A minibinder against a Pogseptimavirus GatB/YqeY domain protein

The target was a GatB/YqeY domain-containing protein from Pogseptimavirus.

Target sequence: MDFQNIRTTGSVYEAIQGAIEQARYTKDKEALSVFQYLVGEVSRQRTVNTSDSAVVPLVRKVQKRLVESVEQGATPEIQLTYLNSFIDAWLPKQATAKELEAMVNKAIEHLGDKANIGSVMKLLKQTNVPFDARFASTLIKEKLA

Starting binder sequence: MSKRELFRELDGIFGKLYSKLNDFEEVVKKSSGLSPSEKRRLIAAADRARRAVMRVQSAVMEL

A model of the two together, with the target as the first chain:
């Protein structure tokens, strides 16, 4: 299933809808189920919000859940493969753990004795490089302990 | 209702079914009252249910 050739443009939510249509056309039940699951997650929010700012975090949350499910043997690896391929094509790339650690180290070095959770996080956000904020907070706490 | 509109509505229903099965698994995983083996048994049961939902999905896909 090649999701990079989906004929939709614009939002990530529209791309999910295109992936569903393509999966139905190719009769790929594993692809169809993972993208239907994403639609289900979006649609069960109290206020349905299909903007990228709402949908992108949901997709990444589902990705984390799917990794755990595959590791436990509850979900076929192919579903995670499809989701990862979709993410690579449509979502902004995040800093890797190594890249984020380097960013945190540089921020701490720059701030010196003024480094704390808040000041380091502020500098990280000013880079405009997407990153996992919870993981960043954990790294900062460990380095400043 | 057109066939296209029907499929869109069913996509939402299937998505919610998958979401609820995953909610079930989250509750089980976070439970302090279940042993690891009891958790694995319940997650395996949820997996079988997910496969059954996919069989219903396959029937729709063949239309």
């Amino acid at each position: 299933m090649d999701f990079q050739n989906i004929r939709t443009t614009g939002s990530v939510y529209e791309a999910i809808q295109g992936a569903i249509e393509q999966a139905r056309y190719t009769k790929d039940k594993e692809a169809l189920s993972v993208f239907q699951y994403l639609v289900g997650e979006v649609s069960r929010q109290r206020t349905v919000n299909t903007s990228d700012s709402a949908v992108v975090p949901l997709v990444r949350k589902v990705q984390k859940r799917l990794v755990e499910s595959v590791e436990q043997g509850a979900t076929p690896e192919i579903q995670l493969t499809y989701l990862n391929s979709f993410i690579d094509a449509w979502l902004p790339k995040q800093a890797t753990a190594k890249e984020l650690e380097a960013m945190v180290n540089k921020a701490i070095e720059h701030l010196g004795d003024k480094a704390n959770i808040g000041s380091v996080m502020k500098l990280l956000k000013q880079t405009n490089v997407p990153f996992d904020a919870r993981f960043a907070s954990t790294l900062i706490k460990e380095k400043l302990a | 209702m057109s066939k296209r509109e029907l499929f869109r509505e069913l996509d939402g229903i299937f998505g919610k079914l998958y979401s609820k099965l995953n909610d079930f698994e989250e509750v089980v995983k976070k439970s302090s009252g279940l042993s690891p083996s009891e958790k694995r048994r319940l997650i395996a049961a949820a997996d079988r249910a997910r496969r059954a939902v996919m069989r219903v999905q396959s029937a729709v896909m063949e239309l």

All structures and effects on binding described here were computed, not measured.

Against the starting binder, arginine 50 to methionine together with serine 58 to glutamine was predicted to leave a far poorer binder. Both positions lay on the binder's second helix, where Arg50 had only grazed target Ala74, and Ser58 target Lys29. The variant could not be placed reliably on the target. Such light contacts did not explain the loss, and neither edit could be blamed alone. The starting binder remained the current lead.

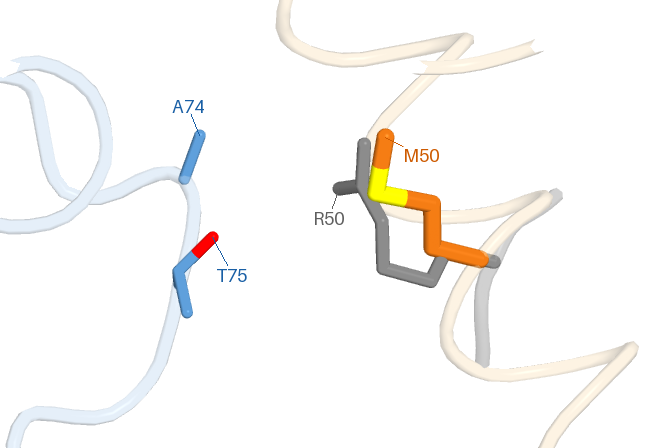
Arginine 50 to methionine, overlaid on the earlier pose near target Ala74 and Thr75, with the old side chain gray, the new one orange and target residues blue. Here and below, any dashes link polar atoms that lie close in one sampled model; the discussion ignores those that don't recur across predictions.

The binder was next altered by phenylalanine 7 to methionine and lysine 16 to glutamate. Its predicted grip stayed much as it was. On the first helix, Phe7 had rested against target Arg24, which methionine scarcely reached. Lys16 had skimmed target Gly40 and Ser43, whereas glutamate hydrogen-bonded to Ser43, and binder Asp11 gained contact with target Ile20. Gains and losses may have cancelled, and the edits were not kept.

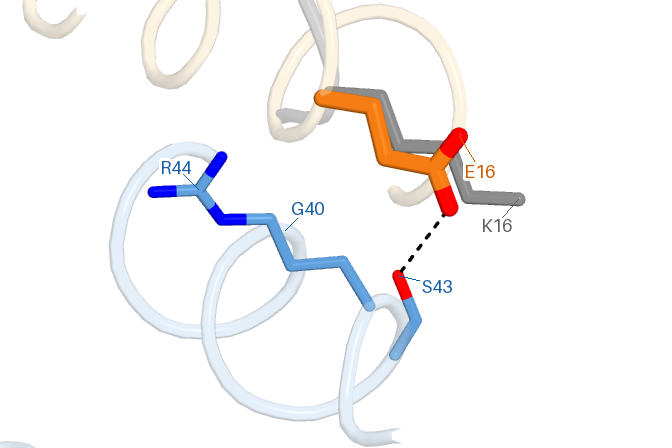
Lysine 16 to glutamate, with target Gly40, Ser43 and Arg44.

The arginine 50 to lysine design was predicted to bind tighter than the current lead. Lysine preserved the positive charge and only brushed target Ala74 and Thr75, so its own contacts explained little. Elsewhere, binder Asp23 gained a salt bridge to target Arg65, and binder Lys16 and Lys29 settled against target Ser43 and Gln72, respectively. These gains may have outweighed the loss of binder Asn22's hydrogen bond to target Tyr37 and of binder Met54's contact with target Ser33. The edit was carried forward.

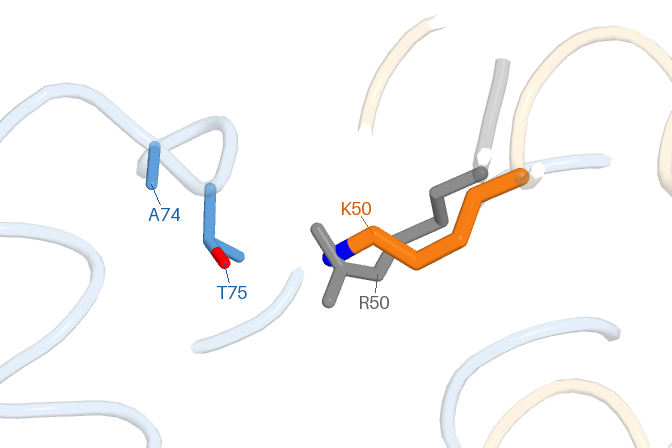
Arginine 50 to lysine, beside target Ala74 and Thr75.

Against the current lead, phenylalanine 14 to tyrosine was expected to make a much poorer binder. Phe14, on the first helix, had lain against target Gln36, and with tyrosine no dependable binding arrangement emerged. Tyrosine adds only a hydroxyl, which suggested that the site lacked either room or a hydrogen-bonding partner for it. Phenylalanine stayed.

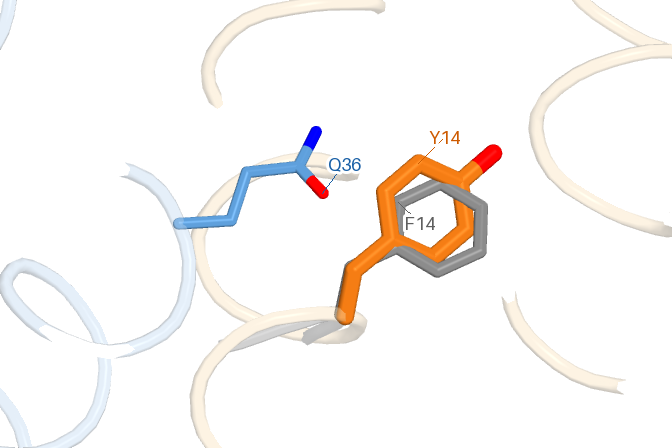
Phenylalanine 14 to tyrosine, with target Gln36.

Lysine 16 to glutamine and lysine 29 to phenylalanine were then made together, and the binder's modelled grip tightened. Lys16 had simply leaned on target Ser43, while the glutamine amide hydrogen-bonded to it and the residue also met target Gly40. Binder Phe29 gave up lysine's hydrogen bond to target Gln72 but set a nonpolar ring against Gln72 and Ala74. Binder Glu26 also gained a salt bridge to target Arg65. The credit could not be divided, and both edits entered the current lead.

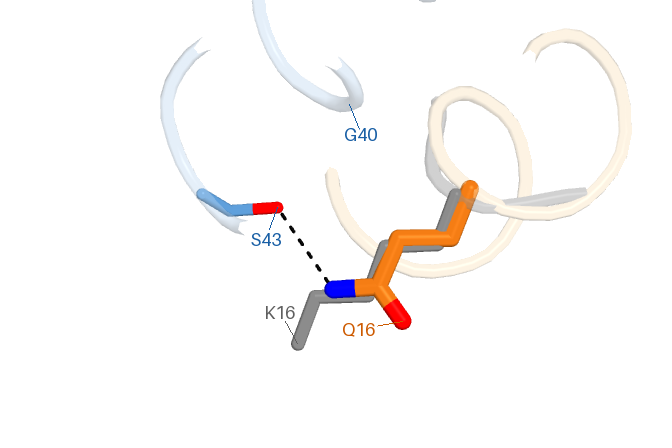
Lysine 16 to glutamine, with target Gly40 and Ser43.

The aspartate 23 to asparagine design was computed to bind more weakly than the current lead. Asp23, on the first helix, had formed salt bridges with target Arg44 and Arg65, despite the nearby negative charge of target Glu41. Asparagine, similar in shape but neutral, hardly reached Arg44. The hydrogen bond from binder Gln16 to target Ser43 also disappeared, as did the contacts of binder Ser19 with target Arg44 and binder Met61 with target Arg24. The charge appeared to matter, and aspartate was retained.

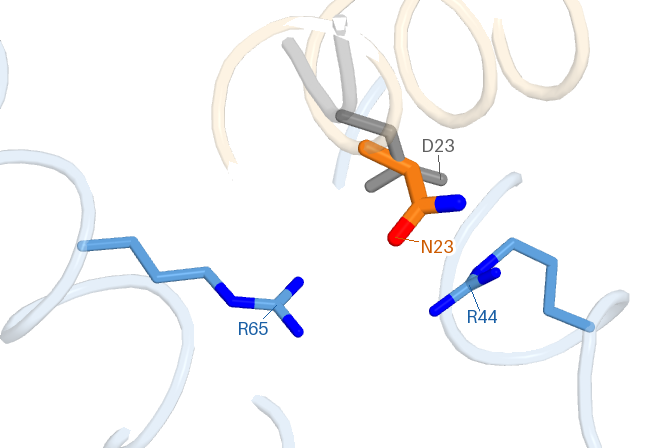
Aspartate 23 to asparagine, with target Arg44 and Arg65.

Relative to the current lead, phenylalanine 14 to alanine was predicted to leave a far poorer binder. The ring that had covered target Gln36 was gone, and the design found no convincing placement. Since tyrosine had also fared badly, the position seemed to need a closely fitted nonpolar ring. The edit was dropped.

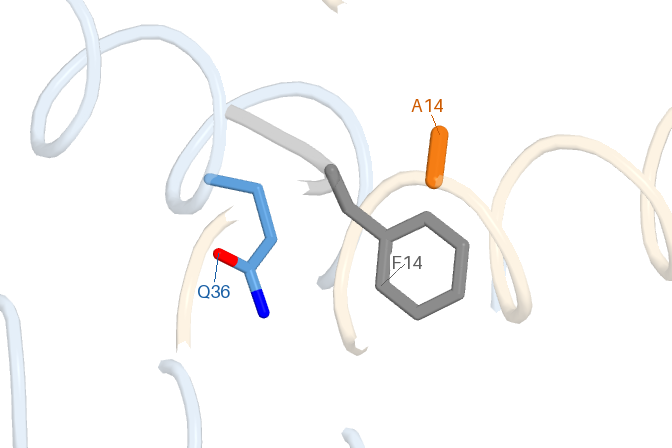
Phenylalanine 14 to alanine, with target Gln36.

The second helix was altered by glutamine 57 to asparagine, and the expected grip was essentially unchanged. The shorter amide maintained contact with target Leu32 and made a hydrogen bond to target Gln36, which glutamine had shown in the starting binder but not in the current lead. Either length apparently served, and glutamine stayed.

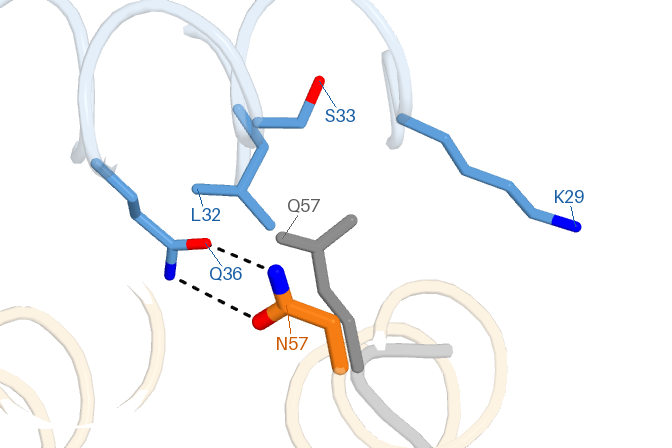
Glutamine 57 to asparagine, among target Lys29, Leu32, Ser33 and Gln36.

The isoleucine 43 to glutamate design was predicted to bind far more weakly than the current lead. Ile43, on the second helix, had nestled against Ala74 in a target loop, whereas glutamate made no lasting contact with the target. An alanine methyl group offers nothing to repay a carboxylate for shedding water, so a useful hydrophobic contact had probably been lost. The edit was discarded.

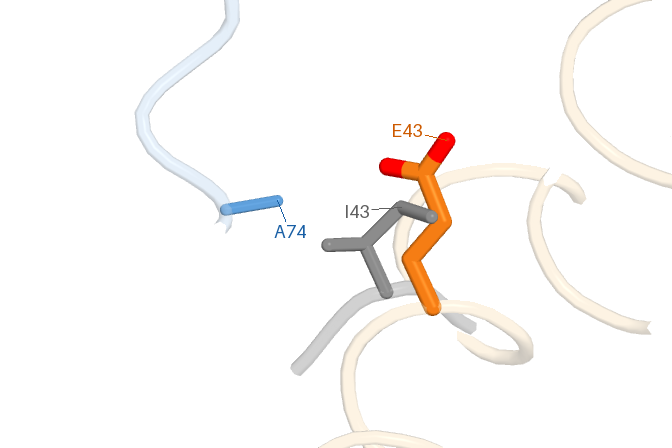
Isoleucine 43 to glutamate, with target Ala74.

Against the current lead, methionine 54 to glutamine was computed to give a better binder. Met54, on the second helix, had lain against target Lys29. Glutamine instead hydrogen-bonded to target Glu30 and Ser33, and its amide, both donor and acceptor, plausibly suited this polar patch better than a thioether. New hydrogen bonds also joined binder Arg8 to target Gln17 and binder Tyr18 to target Ser33. This design became the current lead.

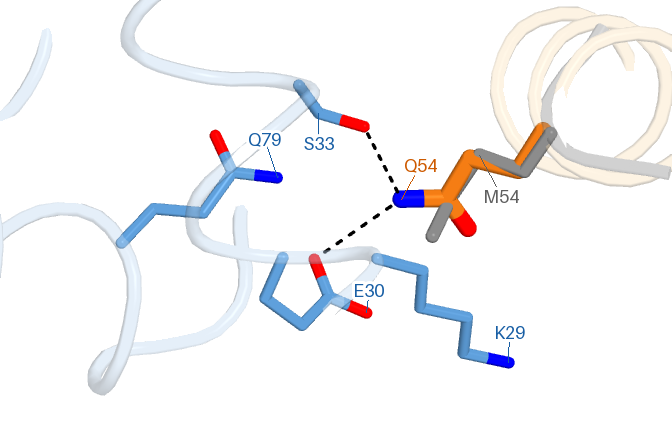
Methionine 54 to glutamine, with target Lys29, Glu30, Ser33 and Gln79.

The first helix was altered by arginine 8 to glutamine and aspartate 11 to histidine. The predicted grip loosened greatly. Arg8 had paired with target Glu21 and hydrogen-bonded to target Gln17, while Asp11 had paired with target Arg24 and hydrogen-bonded to target Gln36. The binder now sat differently, with Gln8 holding no stable contact and His11 just reaching target Tyr13. The complementary charges had probably helped position the helix, although their separate roles were unresolved. Neither edit was kept.

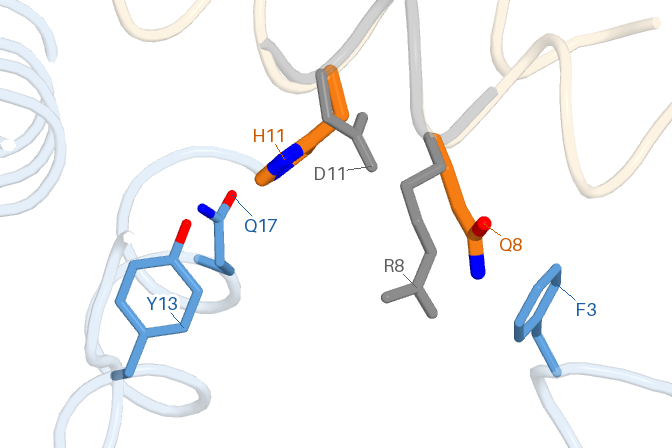
Aspartate 11 to histidine and arginine 8 to glutamine, with the old binder overlaid on the new pose near target Phe3, Tyr13 and Gln17.

The lysine 20 to arginine design and the current lead were predicted to bind about equally. Either side chain put a positive charge on the first helix close to target Arg44, so any repulsion presumably persisted. Binder Arg8 lost its hydrogen bond to target Gln17 at no evident cost. Lysine stayed.

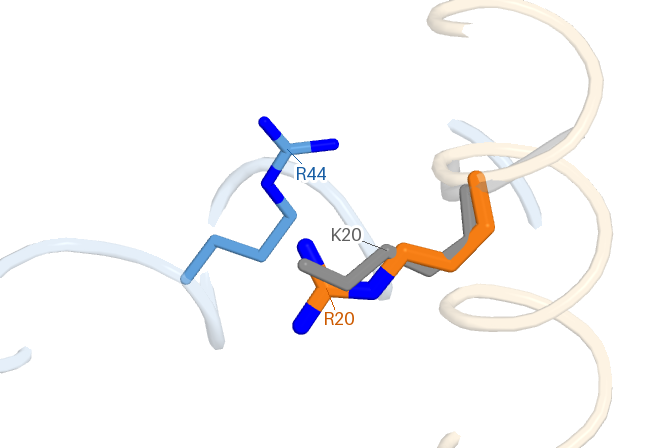
Lysine 20 to arginine, near target Arg44.

Compared with the current lead, glutamine 57 to leucine was expected to leave a poorer binder. Leucine touched target Lys29 and Leu32 but could not reproduce glutamine's hydrogen bond to target Gln36. Binder Lys50 gained a hydrogen bond to target Thr75, while binder Arg8 and Met61 lost their packing against target Gln17 and Arg24, respectively. Given the tolerance for asparagine, a polar tip seemed more important here than length. The edit was set aside.

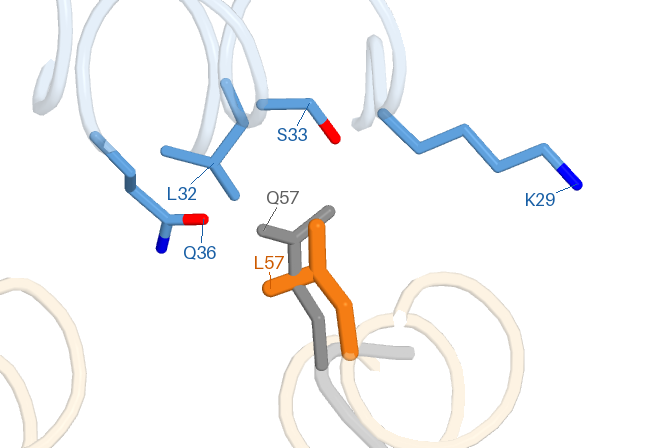
Glutamine 57 to leucine, among target Lys29, Leu32, Ser33 and Gln36.

The binder was altered by tyrosine 18 to phenylalanine, and its modelled grip held about steady. This first-helix ring still lay against target Ser33 and Tyr37, though the hydrogen bond to Ser33 and the contact with target Gln36 were gone. The hydroxyl seemed dispensable, although a new salt bridge from binder Arg51 to target Glu30 may have compensated. Tyrosine was retained.

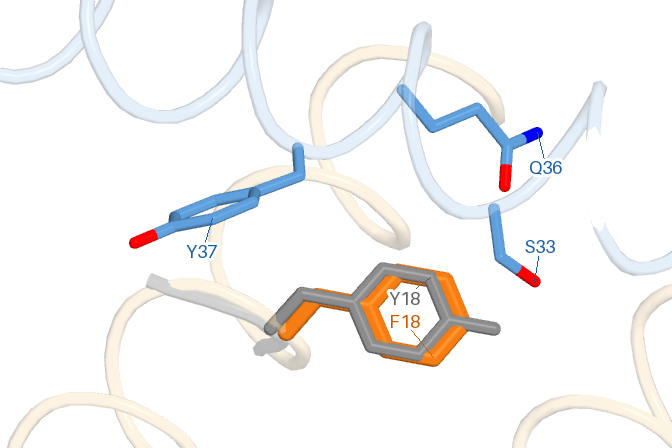
Tyrosine 18 to phenylalanine, with target Ser33, Gln36 and Tyr37.

The design combining aspartate 11 to asparagine with glycine 15 to serine was predicted to bind much more weakly than the current lead. No trustworthy placement was found. Asparagine lacked the charge behind Asp11's salt bridge to target Arg24, and serine added bulk where Gly15 had lightly met target Gln36, Tyr37 and Gly40. Lost charge, crowding or both could have been responsible. Neither edit was carried forward.

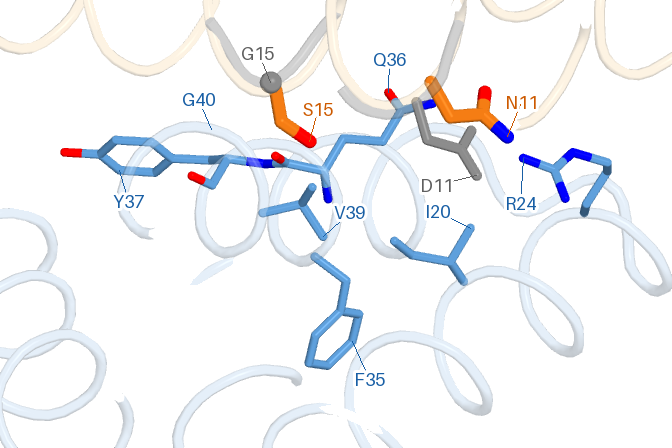
Aspartate 11 to asparagine and glycine 15 to serine, overlaid on the earlier pose near target residues including Arg24, Gln36, Tyr37 and Gly40.

Against the current lead, arginine 4 to lysine with glutamine 57 to aspartate was computed to leave binding roughly unchanged. Arg4, early in the first helix, had formed a salt bridge to target Glu21, which lysine only grazed. Asp57 lost contact with target Leu32 but kept the hydrogen bond to target Gln36 and paired with target Arg24, against which binder Phe7 and Met61 no longer rested. The exchanges may have balanced, and the current lead stood.

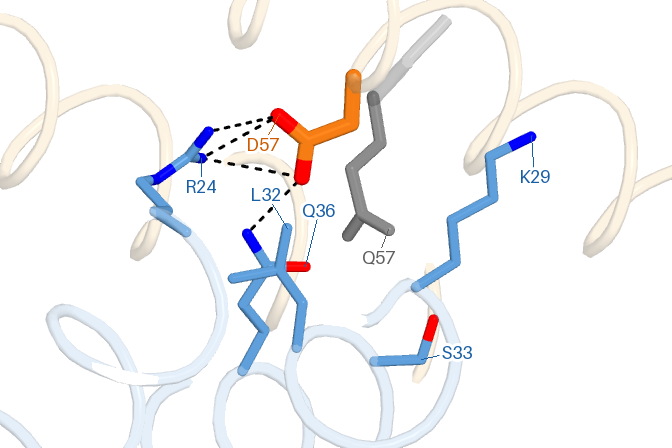
Glutamine 57 to aspartate, with target Arg24, Lys29, Leu32, Ser33 and Gln36.

The binder was altered by phenylalanine 29 to arginine and arginine 55 to lysine. Its predicted grip remained about the same. Arg29 preserved the contact with target Gln72, added a hydrogen bond to it and reached target Glu68, suggesting that a ring was not essential there. Position 55, on the second helix, had no persistent target contact with either residue. Binder Lys50 gained a hydrogen bond to target Thr75, and binder Arg8 lost its bond to target Gln17. The edits were not adopted.

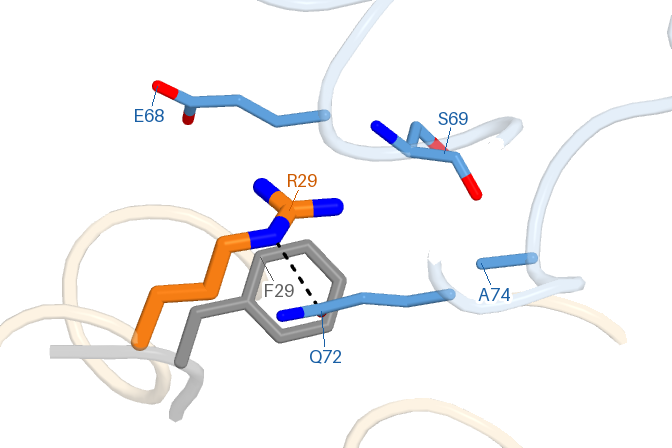
Phenylalanine 29 to arginine, with target Glu68, Ser69, Gln72 and Ala74.

The best design overall carried arginine 50 to lysine, lysine 16 to glutamine, lysine 29 to phenylalanine and methionine 54 to glutamine. It was predicted to bind far better than the starting binder, with a confidently modelled interface.

Final binder sequence: MSKRELFRELDGIFGQLYSKLNDFEEVVFKSSGLSPSEKRRLIAAADRAKRAVQRVQSAVMEL

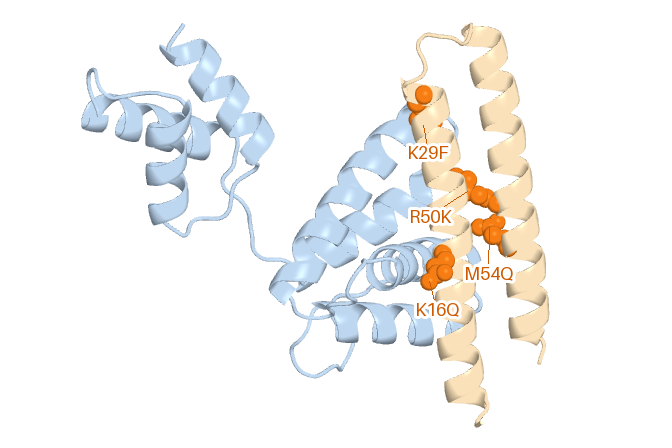
The whole final complex, with the target pale blue, the binder pale orange and side chains that differ from the start shown as orange spheres.

On the binder's first helix, the predictions favored phenylalanine at position 14 against target Gln36 and a negative charge at 23 facing target Arg44 and Arg65. They also favored keeping Arg8 and Asp11 opposite target Glu21 and Arg24, along with the small Gly15, although these were tested only in paired edits. Either tyrosine or phenylalanine served at 18. Gln16 and Phe29 helped as a pair, near target Ser43 and Gln72, and arginine also appeared acceptable at 29.

On the second helix, the predictions favored hydrophobic isoleucine at 43 against target Ala74, lysine over arginine at 50, an amide at 54 for target Glu30 and Ser33, and a polar group at 57 able to hydrogen-bond to target Gln36. They weighed against adding a hydroxyl to Phe14 or removing its ring, neutralizing Asp23, placing an acid at 43 and making 57 purely nonpolar. They also disfavored the paired edits that removed Asp11, and the combination of Met50 with Gln58.